User: The target is a MaoC-like domain-containing protein.

Target sequence: MTVNVTLDHEPSQVRYLDDIVVGTSWVTRGRTITESDVLTFATWSGDMHPLHTDEEYARTSTFGTRVFHGPGALSVAFGLEMSLGWKIGSAIAFLGIRDWTFLAPVFIGDTLHVREQVVEVTPSRTKPDRGVVATKVEVVNQDDVVTQQGIWTVMLSRRPA

Starting minibinder sequence: MKFNQRRIKAKIREVSGIDAPNRDLATLYFAYLAAERALDPPAADREIRRLLAHYLRRRLGLTPEQIREVLAEMD

Here is the predicted structure of the unmutated complex.
């Protein structure tokens, strides 16, 4: 039996600081984590820890099988959130991540999506053409389990004059 | 401990015949621990029961009666 999971997401228009309302939220489409994703992140990052790369080693671990790197899943979440499109053209800089917590494992075969909600908009005190947008971000699996979460901050421009 | 992976797995097999994958139970267990850190006890209990019921229904296809029986293992 094939289960088709389609997460509807509306095409995003670029949002400038002036357009951001606290409480606005988005949900991305899903993305299934593959063995290739895990191996690619391991080789690219250099984190070849056997928890991620050696099934016999991982079999005896707390996880019971190879687990995706926390930062690997975070990297996938960046791509999912970018696909929303609203920051393309307006983002000046990704400023940081705060209060990021890894809450549950991500395994090969899991399907992740991102929920994001604006929690704060702070105009720049010194530069009138920009400000900081803080969003609460949750990385959620197919069973509605939040696997990691925290706050992302981005410097966003105002609409050009 | 309210969420005992081994006992919940055994109960699922008892009521449904399904051998739920250990990794699914581990994920739910970690979600339980996260809920306990973030929420007061009644809210954490409601959250993990919601997640387990969702899993049993959506992934395993259990009936409402079977779900109630599995959730009772947490009582």
């Amino acid at each position: 039996m094939t289960v088709n999971v389609t997460l509807d997401h509306e095409p995003s228009q670029v949002r400038y600081l002036d357009d951001i309302v606290v409480g606005t939220s988005w949900v991305t489409r899903g993305r299934t984590i593959t063995e290739s994703d895990v191996l690619t992140f391991a080789t690219w990052s250099g984190d070849m820890h056997p928890l991620h790369t050696d099934e016999e080693y991982a079999r005896t671990s707390t996880f019971g099988t190879r687990v995706f790197h926390g930062p690997g899943a975070l990297s996938v979440a960046f791509g999912l959130e970018m696909s929303l499109g609203w920051k393309i053209g307006s983002a000046i800089a990704f400023l940081g991540i705060r209060d990021w917590t890894f809450l549950a494992p991500v395994f090969i075969g899991d399907t992740l999506h991102v929920r994001e909600q604006v929690v704060e908009v702070t105009p720049s005190r010194t530069k009138p053409d920009r400000g900081v947008v803080a969003t609460k971000v949750e990385v959620v699996n197919q069973d509605d389990v939040v696997t990691q979460q925290g706050i992302w901050t981005v410097m966003l421009s105002r609409r050009p004059a | 401990m309210k969420f005992n992976q081994r006992r919940i797995k055994a109960k699922i097999r008892e009521v449904s015949g399904i051998d739920a994958p250990n990794r699914d139970l581990a994920t739910l267990y970690f979600a339980y621990l996260a809920a306990e850190r973030a929420l007061d006890p009644p809210a954490a209990d409601r959250e993990i029961r919601r997640l387990l019921a969702h899993y049993l229904r959506r992934r395993l296809g259990l009936t409402p009666e079977q779900i109630r029986e599995v959730l009772a293992e947490m009582d």

All structures and binding outcomes here are predicted from models of the complex, not measured.

The first variant makes F30Y, R37N and R50Y in the binder. F30 sits against target T62, F63, A104 and P105, R37 grazes target L103, and R50 forms a salt bridge with target D144. How does it compare with the starting design, our reference?

Expert: It ranks far lower, and the model cannot place it reliably on the target. Y30 may bring a hydroxyl into a mostly nonpolar patch, while Y50 gives up the charge that pairs with D144. The effects cannot be separated.

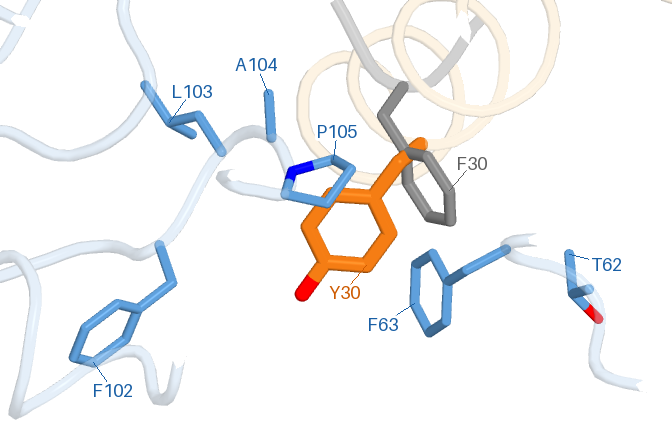
Binder F30Y near target T62, F63, A104 and P105, with the old side chain in gray, the new one in orange and target residues in blue. Dashes in these pictures mark polar contacts in a single prediction; the text goes by what most predictions agree on, which may be fewer bonds.

User: What about L28A with F30L? Binder L28 only brushes target V145, and F30 lies against the patch around target F63 and P105.

Expert: This ranks far lower too, with an uncertain binding position. Leucine is hydrophobic but may not replace a broad aromatic face, and A28 could weaken the binder's own core.

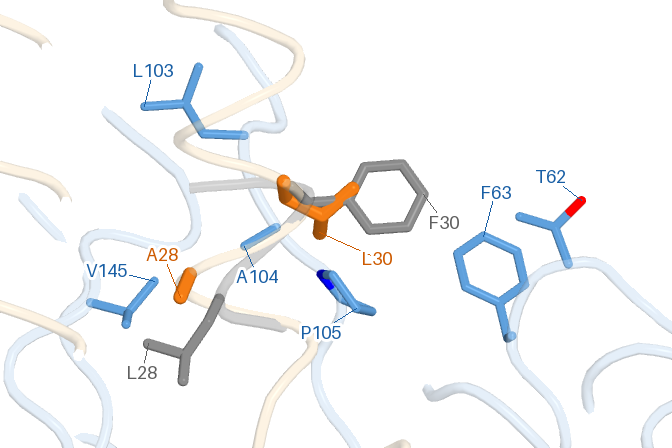
Binder F30L and L28A near target F63, P105 and V145, overlaid on the reference pose.

User: Next are R23K and R59Q. Binder R23 rests on target F107 and hydrogen-bonds to the backbone of I108, while binder R59 leans on target D143 and forms a salt bridge with it.

Expert: The variant ranks lower. K23 touches target F107 and T65 but lacks the backbone bond. Q59 still touches D143, with a hydrogen bond in place of the salt bridge. Those losses may outweigh the relief of binder D24 no longer sitting near the similarly charged D143.

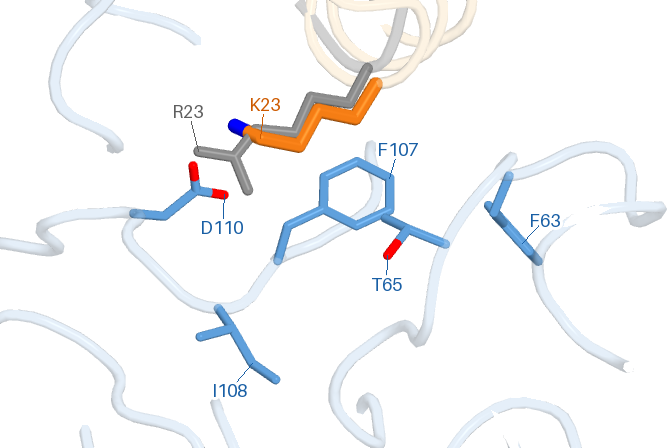
Binder R23K near target T65, F107 and I108.

User: And R23K with E36I? R23 has its contacts with target F107 and I108, and binder E36 has no lasting contact with the target.

Expert: This one ranks higher and becomes the reference, so both substitutions carry forward. K23 keeps the F107 contact and the I108 backbone bond, and I36 stays off the target. The contacts don't explain the gain. Lysine can evidently serve at 23, which points to R59Q as the likelier problem in the previous variant.

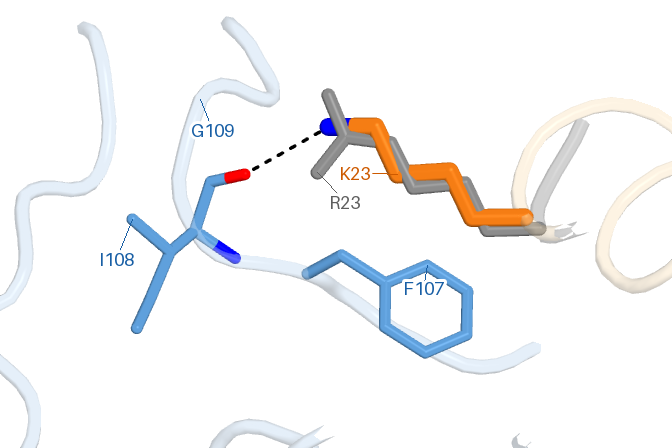
Binder R23K beside target F107, I108 and G109.

User: What happens with F30H and R50E? They replace the binder's ring against target F63 and P105 and its salt bridge to D144.

Expert: The pair ranks far lower, and no dependable complex emerges. Histidine is smaller and more polar than phenylalanine, and E50 would probably repel D144.

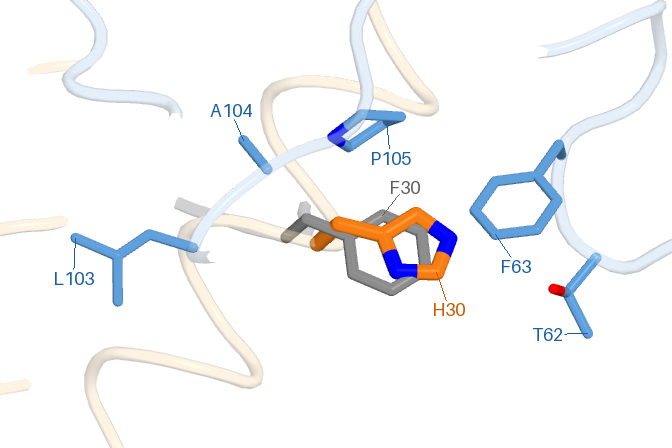
Binder F30H near target T62, F63, A104 and P105.

User: How about Y55F and R59K? Both old binder residues touch target D143, and R59 also pairs with its charge.

Expert: Conservative as they look, together they rank far lower, leaving the placement in doubt. Lysine keeps the charge but lacks arginine's reach and forked hydrogen-bonding group, and F55 has no hydroxyl. Either difference could matter beside an aspartate.

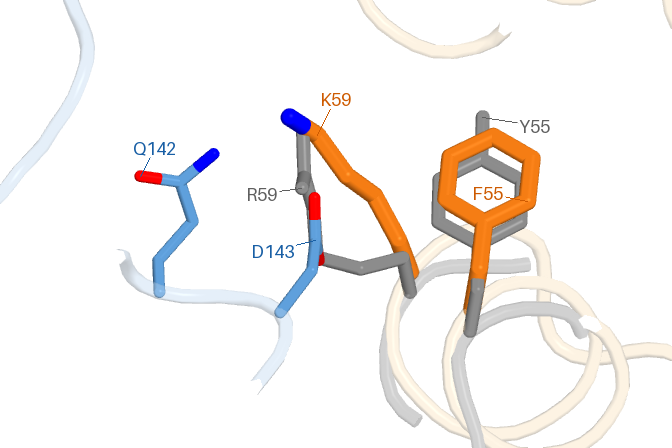
Binder R59K and Y55F near target Q142 and D143.

User: Now take R50T and L51E. Binder R50 pairs with target D144, and L51 nestles against D144 and V145.

Expert: That ranks far lower, without a trustworthy bound structure. Removing a positive charge and adding a negative one probably suits the acidic D143 and D144 poorly, and V145 would lose a nonpolar neighbor.

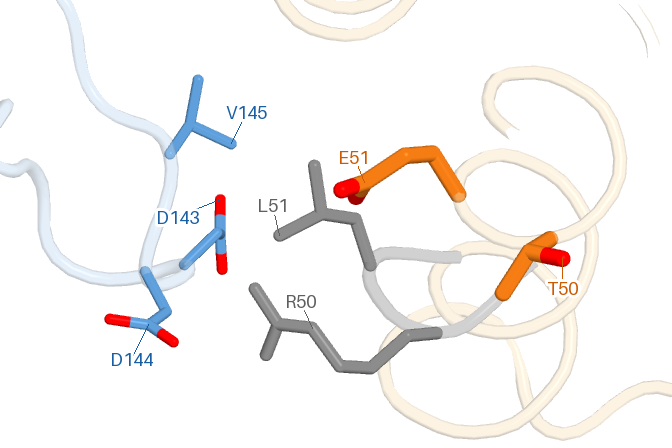
Binder L51E and R50T near target D143, D144 and V145.

User: What of T27L and L51N? Binder T27 and L51 both touch target V145, and L51 also meets D144.

Expert: The ranking is far lower, and the model settles on no clear arrangement. Asparagine may be too polar to cover V145, or leucine may fit awkwardly in the space threonine held.

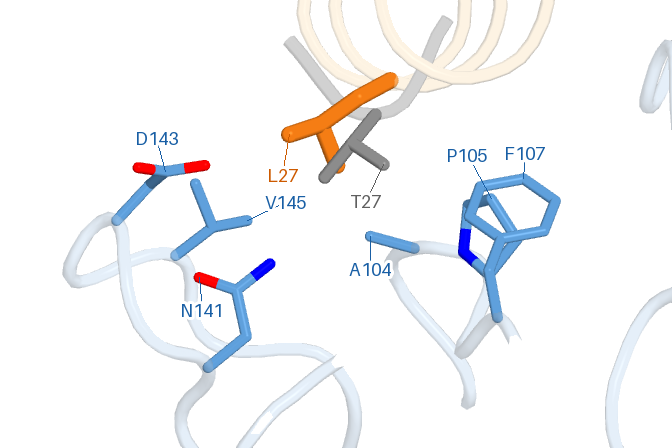
Binder T27L near target P105, F107, N141 and V145.

User: Suppose we combine L28T, A31P and R50N. Binder L28 skims target V145, A31 sits against it, and R50 pairs with D144.

Expert: The combination ranks far lower, with no reliable docking. Proline could distort the binder's second helix, which supplies much of the interface, and N50 cannot form the salt bridge.

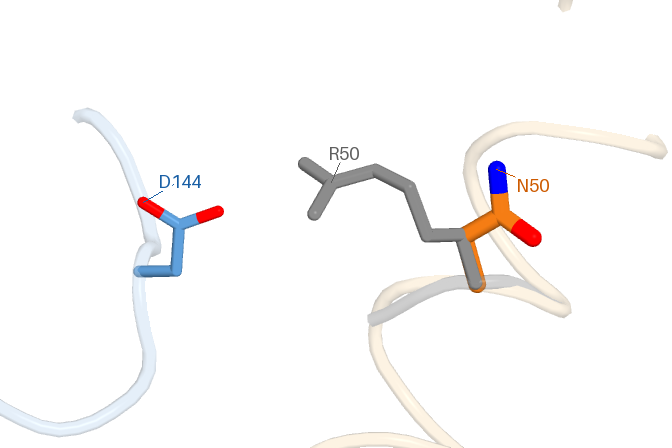
Binder R50N near target D144, overlaid on the reference pose.

User: And A31L with R59F? Binder A31 touches target V145, and R59 is the charge partner of D143.

Expert: These rank far lower, and where the binder sits is unclear. Leucine may crowd a gap sized for alanine, while phenylalanine offers D143 neither a charge nor a hydrogen bond.

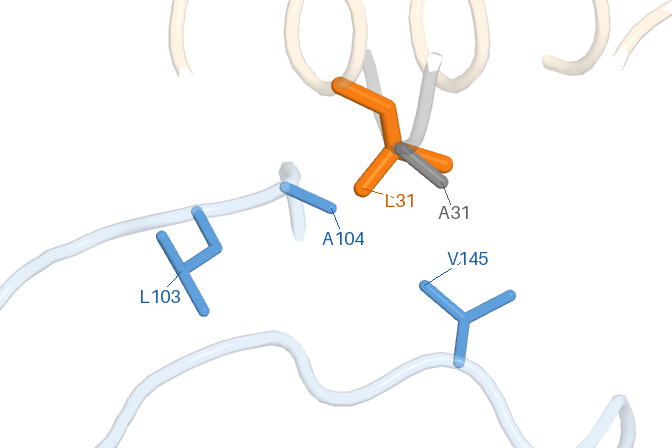
Binder A31L near target L103, A104 and V145.

User: How do T27M and H54R fare? Binder T27 lies against target V145, and H54 against D143.

Expert: They rank about level with the reference, which stays. M27 reaches both D143 and V145, and R54 touches D144 instead of D143. Binder K23 picks up target T65, while binder D24 and Y55 lose their contacts with D143. Gains and losses may cancel, and there seems to be room for a flexible side chain at 27.

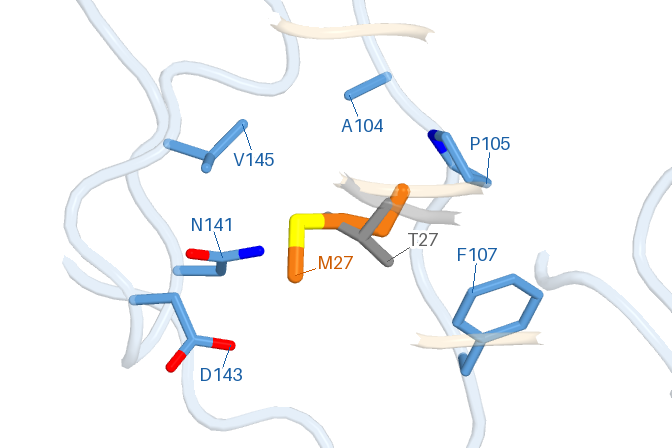
Binder T27M near target N141, D143 and V145.

User: Consider A31R, A34D and Y55A. These binder residues currently touch target V145, L103 and D143, respectively.

Expert: The variant ranks far lower and cannot be positioned with confidence. Charged groups are probably poor partners for the nonpolar V145 and L103, and removing the Y55 ring may loosen the binder's fold.

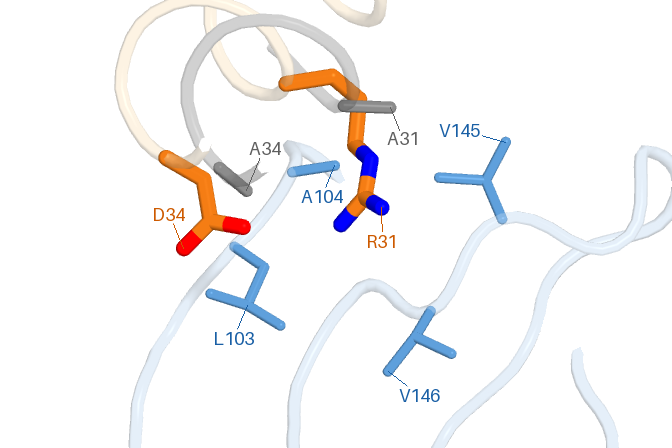
Binder A31R and A34D near target L103, A104 and V145.

User: What about F30A and H54E? Binder F30 spans target T62, F63, A104 and P105, and H54 meets D143.

Expert: It ranks far lower. A30 reaches only A104, and E54 makes no lasting target contact. Alanine likely leaves the hydrophobic patch uncovered, and glutamate is an unpromising neighbor for the target's aspartates.

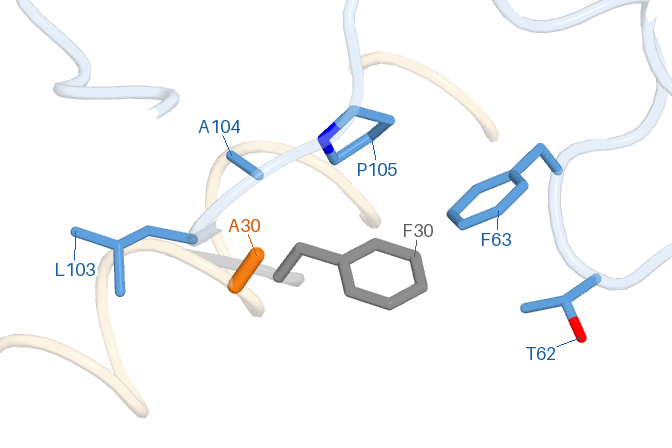
Binder F30A near target T62, F63, A104 and P105.

User: Next come R50E, L51E and R59F. Binder R50 and R59 pair with target D144 and D143, and L51 touches D144 and V145.

Expert: Together they rank far lower, with no convincing bound position. Both salt-bridging arginines are gone, and the new glutamates would face an acidic loop, so repulsion is a plausible cause.

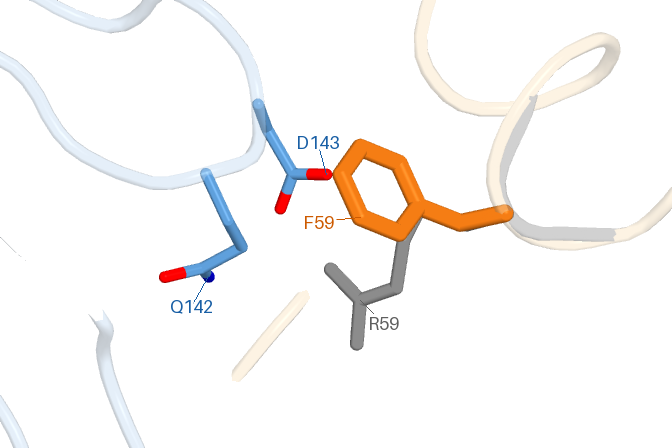
Binder R59F near target Q142 and D143, overlaid on the reference pose.

User: What do N4D, P42A and H54R do? Binder N4, in a loop, and P42, in the third helix, have no persistent target contacts. H54 touches target D143.

Expert: This variant ranks higher, and all three substitutions enter the reference. R54 hydrogen-bonds to the backbone of target Q142 and lies against D144, while binder Y55 largely loses D143. D4 and A42 stay off the target. A long, positive hydrogen-bond donor plausibly suits this loop, but H54R brought no net gain alongside T27M, so the other substitutions may contribute through the binder's fold.

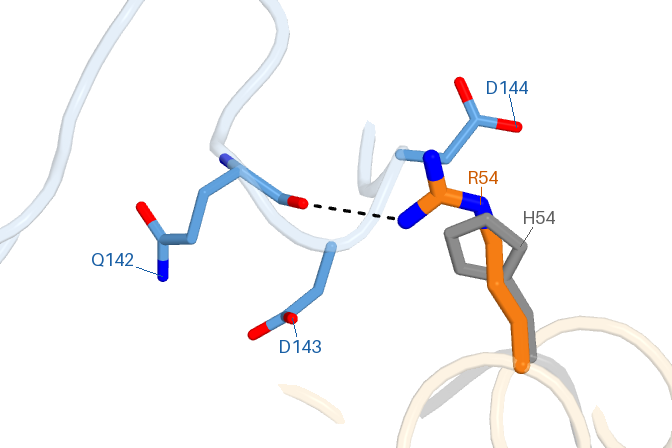
Binder H54R near target Q142, D143 and D144.

User: And A34W with Y55L? Binder A34 touches target L103, and Y55 now only grazes D143.

Expert: The pair ranks lower. W34 still meets L103 and L55 still grazes D143, but binder F30 loses target A104 and binder A31 loses V145. Binder D24 also comes near target D110, another negative charge. The bulky tryptophan may prop the helix away from the surface.

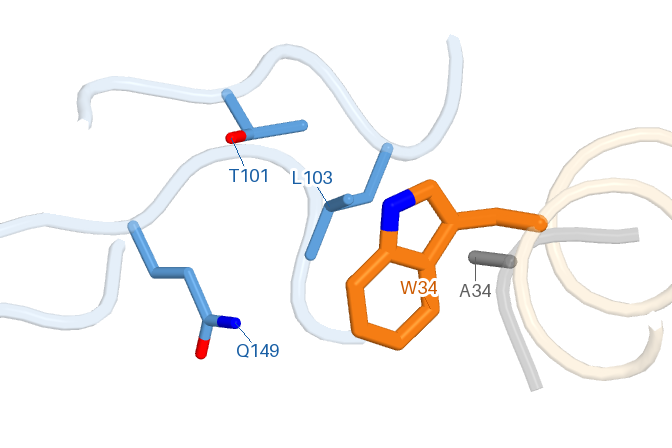
Binder A34W near target T101, L103 and Q149.

User: How about K23M, T27I and L51V? Binder K23 rests on target F107, T27 on V145, and L51 on D144 and V145.

Expert: They rank far lower, and the modeled placement is unreliable. Methionine lacks the amino group that can bond to the I108 backbone, valine has less reach than leucine, and isoleucine may be too rigid and bulky at 27. None can be singled out.

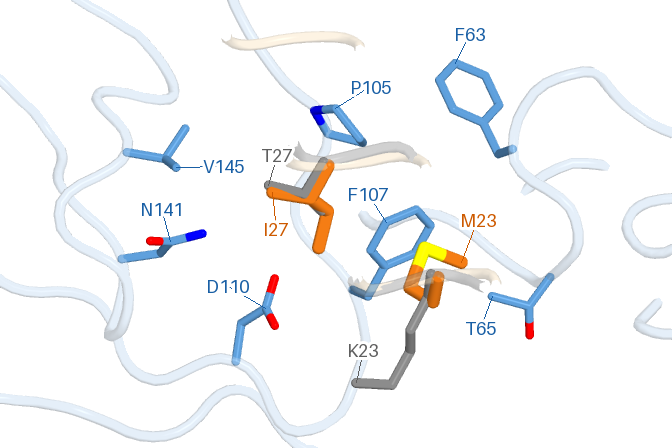
Binder T27I and K23M near target P105, F107 and V145, overlaid on the reference pose.

User: What happens with A26I and I48M? Binder A26 makes only glancing contact with target F63, and I48 has no regular target contact.

Expert: The variant ranks higher and becomes the reference, keeping both substitutions. I26 now sits firmly against F63, while M48 stays off the target. The larger side chain probably extends the hydrophobic surface beside binder F30, though M48 could help within the binder.

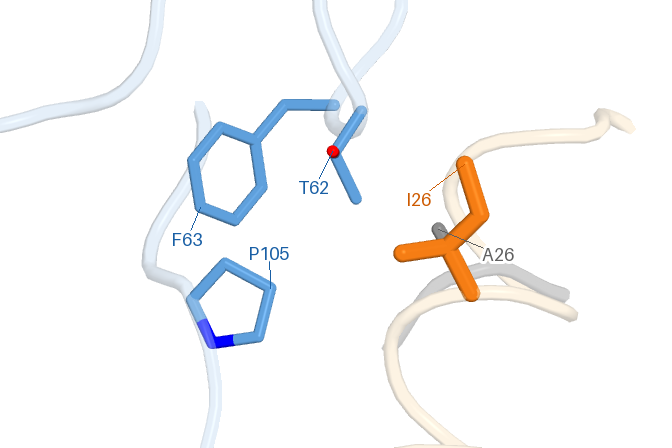
Binder A26I near target T62, F63 and P105.

User: And I26L with R54S? Binder I26 lies against target F63. R54 hydrogen-bonds to the Q142 backbone and touches D143 and D144.

Expert: This ranks lower, so the reference stands. L26 keeps the F63 contact, but S54 has no sustained hold on the target. Serine's short reach is the likelier cause, although leucine may also fit differently.

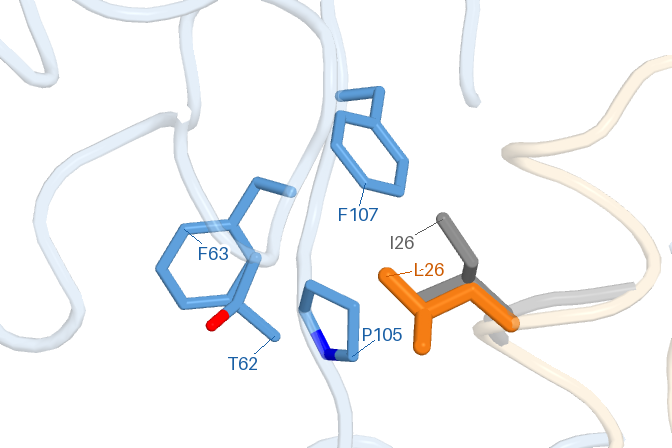
Binder I26L near target T62, F63, P105 and F107.

User: Which design is best overall, and what does this target want from a binder?

Expert: The best carries N4D, R23K, A26I, E36I, P42A, I48M and H54R. It ranks far higher than the starting design, with a confidently predicted interface.

Final sequence: MKFDQRRIKAKIREVSGIDAPNKDLITLYFAYLAAIRALDPAAADREMRRLLARYLRRRLGLTPEQIREVLAEMD

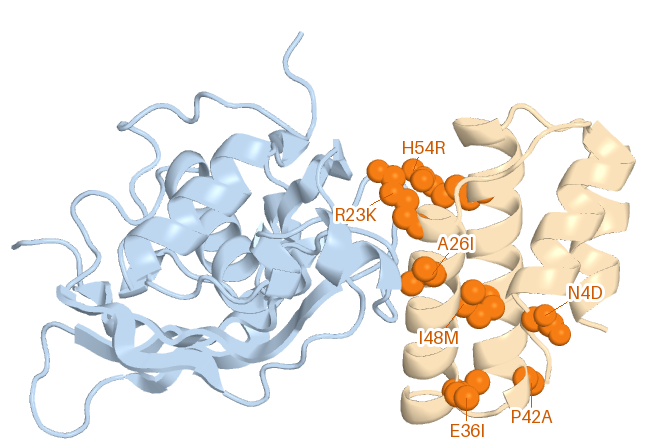
The whole final complex, with the target in pale blue, the binder in pale orange and side chains that differ from the start as orange spheres.

The predictions favor a binder that covers the target's nonpolar loop residues and sets positive charges beside its aspartates. Substitutions always came in groups, so each preference is an inference.

On the binder's second helix, they favor phenylalanine at 30 against target F63, A104 and P105, with a hydrophobic side chain such as isoleucine at 26 against F63. Alanines at 31 and 34 fit close to V145 and L103. Threonine at 27 meets V145, and methionine appears tolerable there. Lysine or arginine at 23 can lie on F107 and bond to the I108 backbone.

On the third helix, they favor arginines at 50 and 59 for salt bridges to target D144 and D143, arginine at 54 to reach the Q142 backbone, and leucine at 51 against D144.

They disfavor smaller or more polar replacements for F30, bulk or charge at 31 and 34, proline at 31, shorter or polar side chains at 51, loss of the arginines on the third helix, and new acidic residues facing D143 and D144.